Client: The target is a sugar transferase from Actinomycetes, possibly just one domain of it: MTLRTDSNRSLRILDLAVVGLTSPGWGPLLAGCALLCRVAQGAPVIFTQERAGLHAEPFTAYKFRTMINDADSYLDDSGAPTRQRVTPTGALLRRTGLDELPQIANVIRGDMSLVGPRPVLPSWVDRFPEGASHPRFRTRPGLTGLAQIAGRNTVLWSERLTLDTRWSDTASVRLYLSTLLRTPLALLRPTVSADRNAHAVDDLQQPA

The starting nanobody, numbered sequentially along its chain, is: EVQLVESGGGLVQAGGSLRLSCVASGITLSIRKVAWYRQPPGNERDWVATILGNGIRYADSVKGRFTVSRDNAKNTLYLQMNSLEPEDTATYYCWDTIFDIWGQGTLVTVSS

Here is the predicted structure of the unmutated complex.
């Protein structure tokens, strides 16, 4: 029995407790954002995307839809957008991080934790050192985490992976709660808020 | 105590079929997200398939050849493996996502 496995079980219980206790806050907010999306953008309200989770198991991540319905038709052959595809309501949700609020369902289902490495597309798994065996996959991915609250100091993917590894190696109830408490403060900083929606610089193309 | 026990592994020739079982105790499989993984000799564990409720997902390498099913009365998850190839040789594990618990594994060897 590894210490990592015991930590995952303890953090799972804590996730469910925190989600339950905070439901009077996030519940109405989730409903309000869903209604806003429905009225302003029409159906569908929920967008789903495949992500790599614990042990690199793929799971369906839930988000509010923030792009026009035929957004993929406005990509060139290289995958670059040929026009603006984000809706005005979608831009607001992305700026505030509320587009990811439906991922509380992923936490309840056990796909995610409140705290952990940001879930990545499955196509990114092989880009990391050791691929699916990278330490970041030994804990559940999180809505927030050490890299998420660090802001501009994790602009490079290599820096994000260092923080993700630190979380996986040292995860504890204390660090979990500290990260949760630091998340609102980090969101008040302009650089951290902007980084929540920014692409990290991909410096992983060269062998380390 | 939550336990997962795999069985049904063995030697089979290429093109053949084999059915693996994962018997659970301490949890009810009908409401759980459970996955199959495999570990080829000398390699890391790879995801094979996941079941949650009536939803089943497969890795691209096994899609169309492997089928997951569940017997709720026996609290057992099955992996039916058809059209087996030597590359399918591995130790197969079942995994419970909620408790992050693995079975002991069952070895499948596909000979050419």

Consultant: Nothing here is measured; every structure and every effect on binding is a model's prediction.

Client: Should I expect F to Y at position 99 of the binder to boost binding?

Consultant: No, expect a decline. The substitution adds a hydroxyl to an aromatic ring in CDR3. Neither version has a reliable pose on the target, so contacts cannot explain the result. The starting design remains the template, the best design so far and the base for the next step.

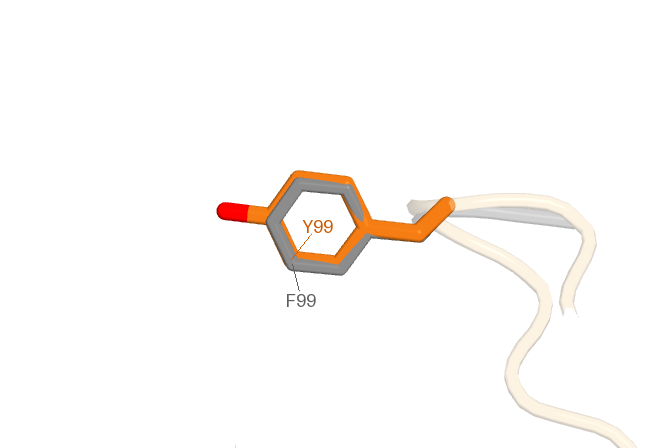
F to Y at 99, with the old binder overlaid on the new pose and no target residue near enough to draw; close-ups show old side chains in gray, new ones in orange and target residues in blue. Dashes in these pictures mark polar contacts in a single prediction; a bond that most other predictions lack is treated as absent in the text.

Client: If we make V to L at position 34, do we lose affinity?

Consultant: Yes, predicted affinity falls. This CDR1 side chain grows by one carbon and stays hydrophobic. The binder still has no settled place on the target, so the cause is unclear. V34 stays.

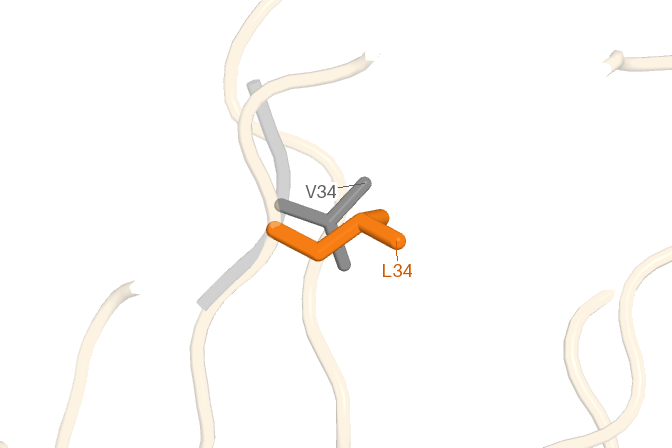
V to L at 34, with no target residue near enough to draw.

Client: After R to M at position 57, F to M at 99 and D to G at 100, does binding go down?

Consultant: Yes, it is predicted to go down. The step removes a positive charge from CDR2, and a ring and a negative charge from CDR3. With three substitutions and no trustworthy pose, none can be singled out. The template is unchanged.

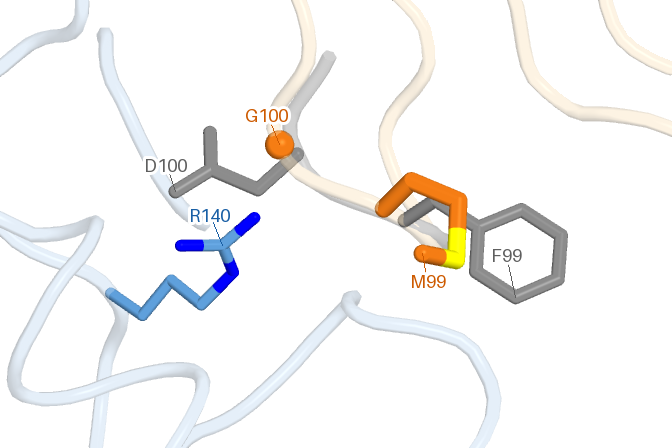
D to G at 100 and F to M at 99, with target R140 and the old binder overlaid on the new pose.

Client: Explain whether F to E at position 99, D to T at 100 and I to D at 101 together gain or lose affinity compared with the template.

Consultant: They lose predicted affinity. Two hydrophobic CDR3 residues become acids, while the acid between them becomes neutral. The placement remains uncertain, leaving no contacts to compare, and all three are dropped.

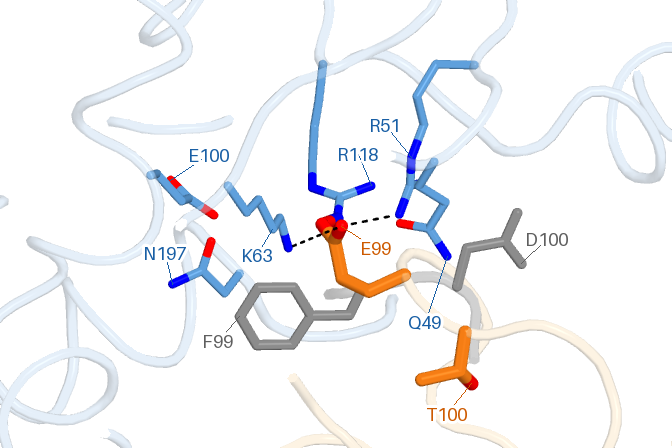
F to E at 99 and D to T at 100, with target Q49, R51, K63, E100, R118 and N197 and the old binder overlaid on the new pose.

Client: Is binding worse or better with D to T at position 100 alone?

Consultant: Worse, in the model. Threonine can still form hydrogen bonds but lacks aspartate's charge. That charge may matter, though there is no dependable pose to show how. We keep D100.

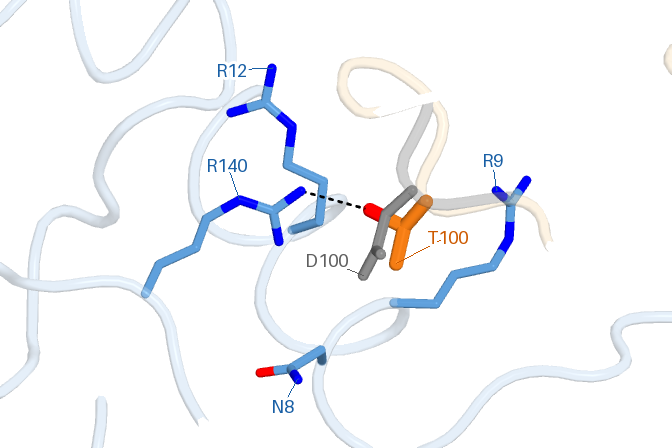
D to T at 100, with target N8, R9, R12 and R140 and the old binder overlaid on the new pose.

Client: Should I expect R to Y at position 57 to boost binding?

Consultant: No, a decline is likely. A flexible, positive CDR2 side chain becomes a neutral ring. Neither design docks convincingly, so the loss has no structural explanation. R57 stays.

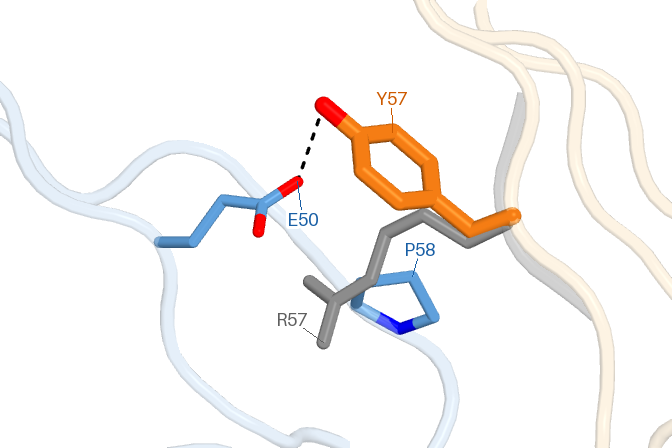
R to Y at 57, with target E50 and P58 and the old binder overlaid on the new pose.

Client: If we make F to W at position 99, do we lose affinity?

Consultant: No, we are predicted to gain it. Where F99 gives no defined pose, W99 rests against target R9, R12 and I13, along a helix. Arginine has a hydrocarbon stem and a flat tip, both good surfaces for a ring. The broad indole plausibly covers this patch better than phenylalanine or tyrosine can. This variant becomes the template.

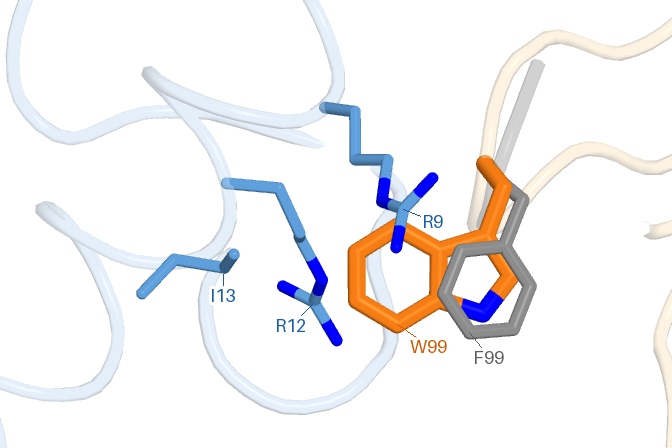
F to W at 99, with target R9, R12 and I13.

Client: On this template, does binding go down after R to Y at position 57?

Consultant: Yes, the predicted drop is large. Binder R57 forms a salt bridge with target E50, lies against target P58 and hydrogen bonds to its backbone. With tyrosine, the pose is no longer reliable. Tyrosine cannot supply the positive charge, which probably contributes to the loss. We keep R57.

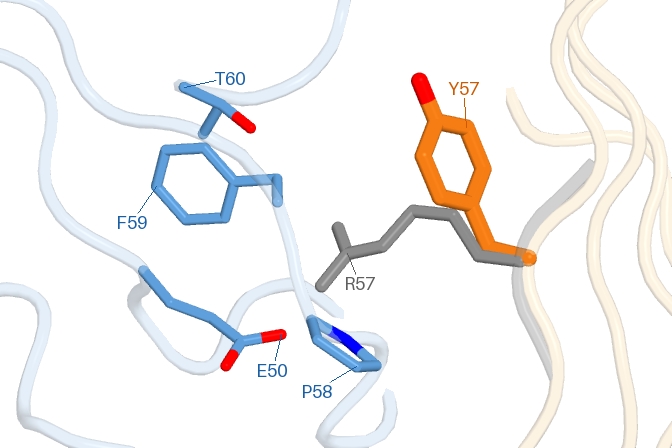
R to Y at 57, overlaid on the template's pose, with target E50, P58, F59 and T60.

Client: Explain whether K to Y at position 33, T to A at 50 and L to I at 52 gain or lose affinity as a set.

Consultant: The set loses computed affinity. In the template, K33 in CDR1 forms salt bridges with target E57 and D111, despite the positive target R109 nearby. In CDR2, T50 hydrogen bonds to target E57, and L52 only grazes R109. The variant has no clear pose. Removing both partners of E57 is a plausible cause, but the substitutions are not separated. None is kept.

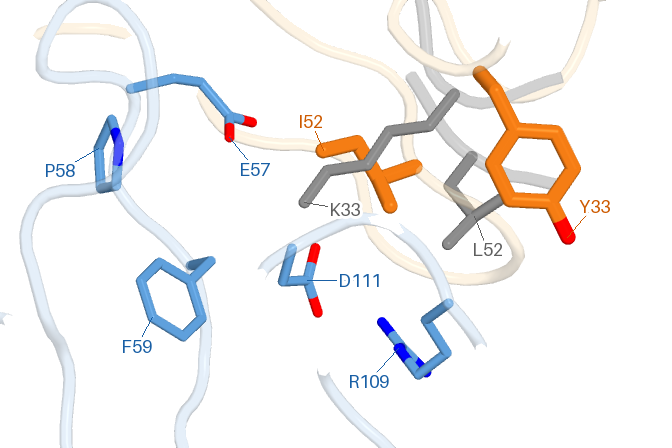
K to Y at 33 and L to I at 52, overlaid on the template's pose, with target E57, P58, F59, R109 and D111.

Client: Is binding worse or better with I to E at position 98?

Consultant: Much worse, by prediction. I98 in CDR3 hydrogen bonds to target R140 through its own backbone, and with glutamate the binder loses its defined placement. Glutamate has the same backbone, so that contact does not explain the loss. The template keeps I98.

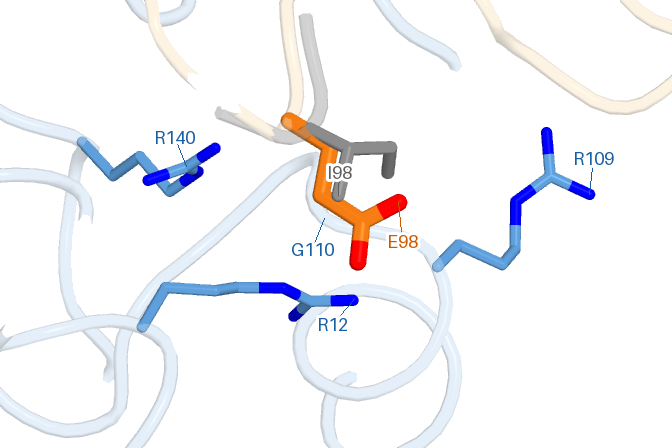
I to E at 98, overlaid on the template's pose, with target R12, R109, G110 and R140.

Client: Should I expect K to R at position 33, I to T at 56 and W to F at 99 to boost binding?

Consultant: No, expect a steep decline, with no convincing pose. Arginine keeps the charge that K33 offers target E57 and D111, but changes its shape. I56 in CDR2 has no lasting target contact. Phenylalanine undoes the substitution that improved the starting design, so reduced packing on the target helix is a suspect, though not an isolated one. The template stands.

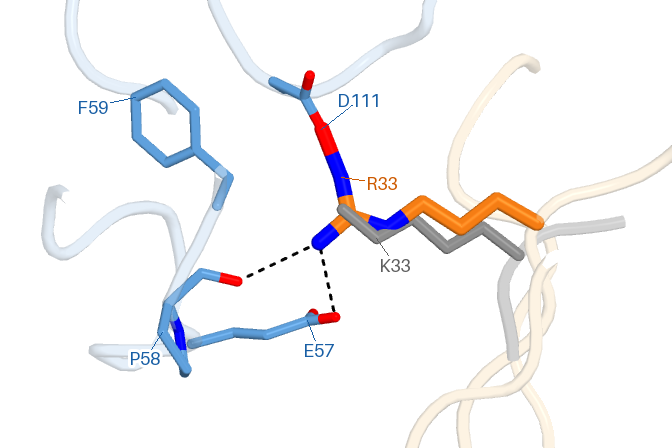
K to R at 33, with target E57, P58, F59 and D111.

Client: If we make R to Y at position 57, I to N at 98 and W to F at 99, do we lose affinity?

Consultant: Yes, predicted affinity falls sharply. The template's contacts from these positions, with target E50, P58, R140 and the R9 helix, give way to an uncertain pose. Y57 is already costly alone, so the step says little about N98 or F99. All three are discarded.

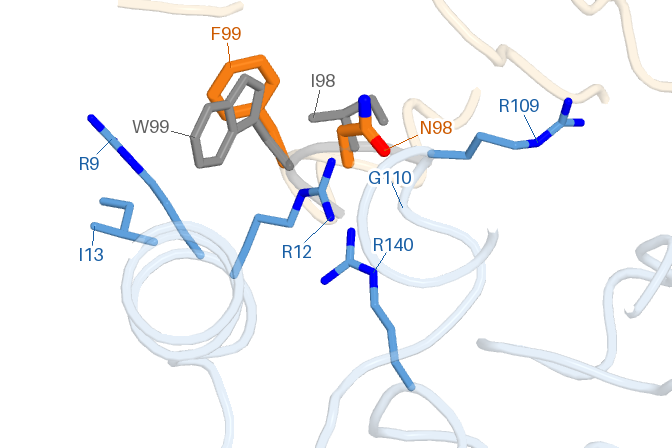
W to F at 99 and I to N at 98, overlaid on the template's pose, with target R9, R12, I13, R109, G110 and R140.

Client: After T to R at position 97, I to E at 98 and W to F at 99, does binding go down?

Consultant: No, it goes up instead, and the predicted gain is large. T97 and I98 offer only backbone hydrogen bonds to target R140. Their replacements keep those and add side-chain contacts. R97 forms salt bridges with target E57 and D111, which binder K33 gives up, while E98 packs against target R12 and forms a salt bridge with it. F99 covers less than tryptophan, retaining only target R9.

E98 alone is predicted to be harmful, so its value appears to depend on its neighbours. Perhaps R97 positions the loop, or the smaller ring frees R12 for the glutamate. No single substitution can take the credit, and all three enter the template.

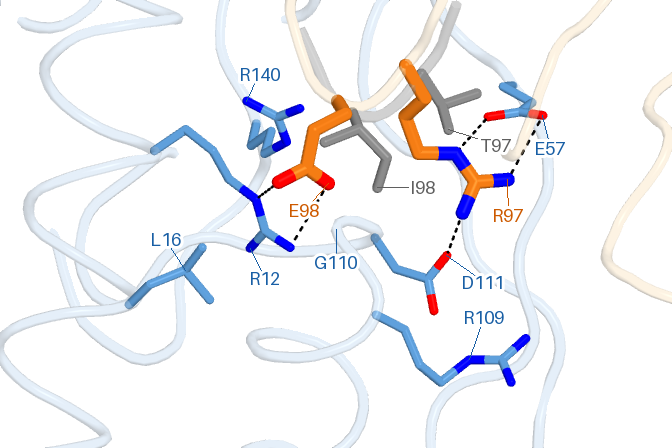
T to R at 97 and I to E at 98, with target R12, L16, E57, R109, G110, D111 and R140.

Client: Explain whether D to Y at position 100 gains or loses affinity compared with this template.

Consultant: It loses a great deal of modelled affinity. D100 hydrogen bonds to target N8 and H55 and sits against N8 and L54. With tyrosine, no reliable pose remains. Since the smaller threonine also does worse in the starting design, bulk is unlikely to be the whole story; the site seems to suit a short carboxylate. D100 stays.

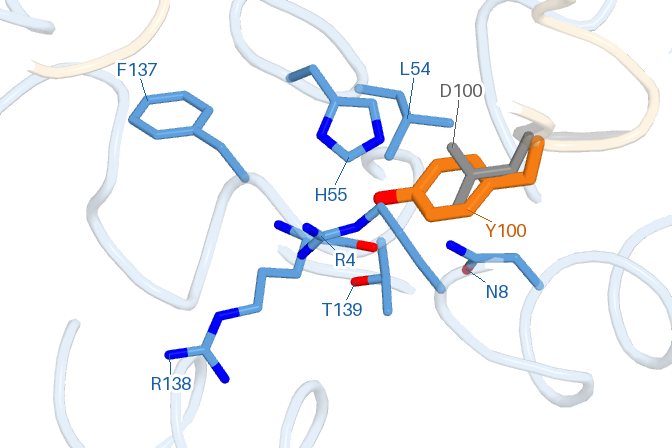
D to Y at 100, overlaid on the template's pose, with target R4, N8, L54, H55, F137, R138 and T139.

Client: Is binding worse or better with L to D at position 52?

Consultant: Better, according to the prediction. L52 has no consistent contact in this template, and D52 just brushes target R109. Binder R97 now also lies close to R109, so an acid may ease the repulsion between them. That is tentative, because D52 forms no salt bridge. The substitution is kept.

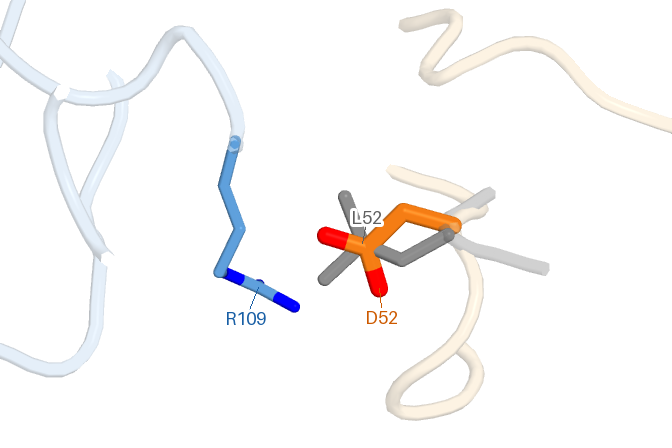
L to D at 52, with target R109.

Client: Which design is best overall?

Consultant: The one carrying L to D at position 52, T to R at 97 and I to E at 98, with position 99 back at its original F. It has a confident modelled interface and is predicted to bind far better than the start: EVQLVESGGGLVQAGGSLRLSCVASGITLSIRKVAWYRQPPGNERDWVATIDGNGIRYADSVKGRFTVSRDNAKNTLYLQMNSLEPEDTATYYCWDREFDIWGQGTLVTVSS

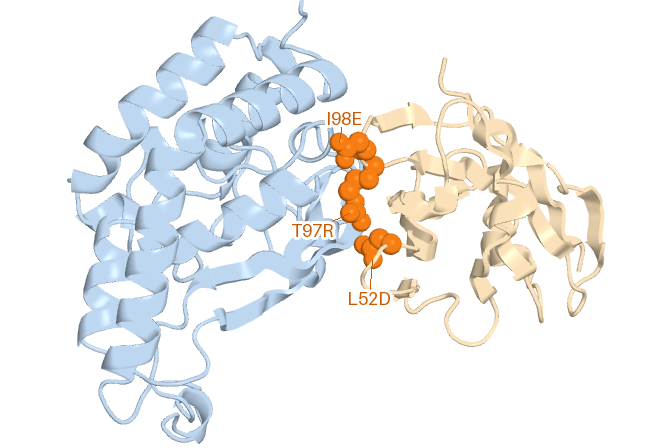
The final complex, with the target in pale blue, the binder in pale orange and side chains that differ from the start as orange spheres.

Client: What does this target want from a binder?

Consultant: The predictions favor a CDR3 that matches the target's charges. Arginine at binder position 97 pairs with target E57 and D111, glutamate at 98 pairs with R12, and the backbone of both holds R140. An aromatic ring at 99 lies on target R9, as does binder I101. Tryptophan is favored at 99 in the starting loop, while phenylalanine serves beside R97 and E98. Aspartate at 100 suits target N8 and H55.

Around that loop, binder Y37, W95 and W102 pack on target H55, and W47 covers target E57 and P58, so framework aromatics contribute too, although these are never varied. Binder T50 hydrogen bonds to target E57, binder R57 to the backbone of P58, and binder E44 to S133. Near target R109, where binder K33 rests, an acid at 52 is favored.

The predictions argue against tyrosine at 57, tyrosine or threonine at 100, and glutamate at 98 without its accompanying substitutions. In the starting design, they also disfavor leucine at 34 and tyrosine at 99. Positions 97 to 99 are best judged together, since a substitution that fares badly alone can belong to the best combination.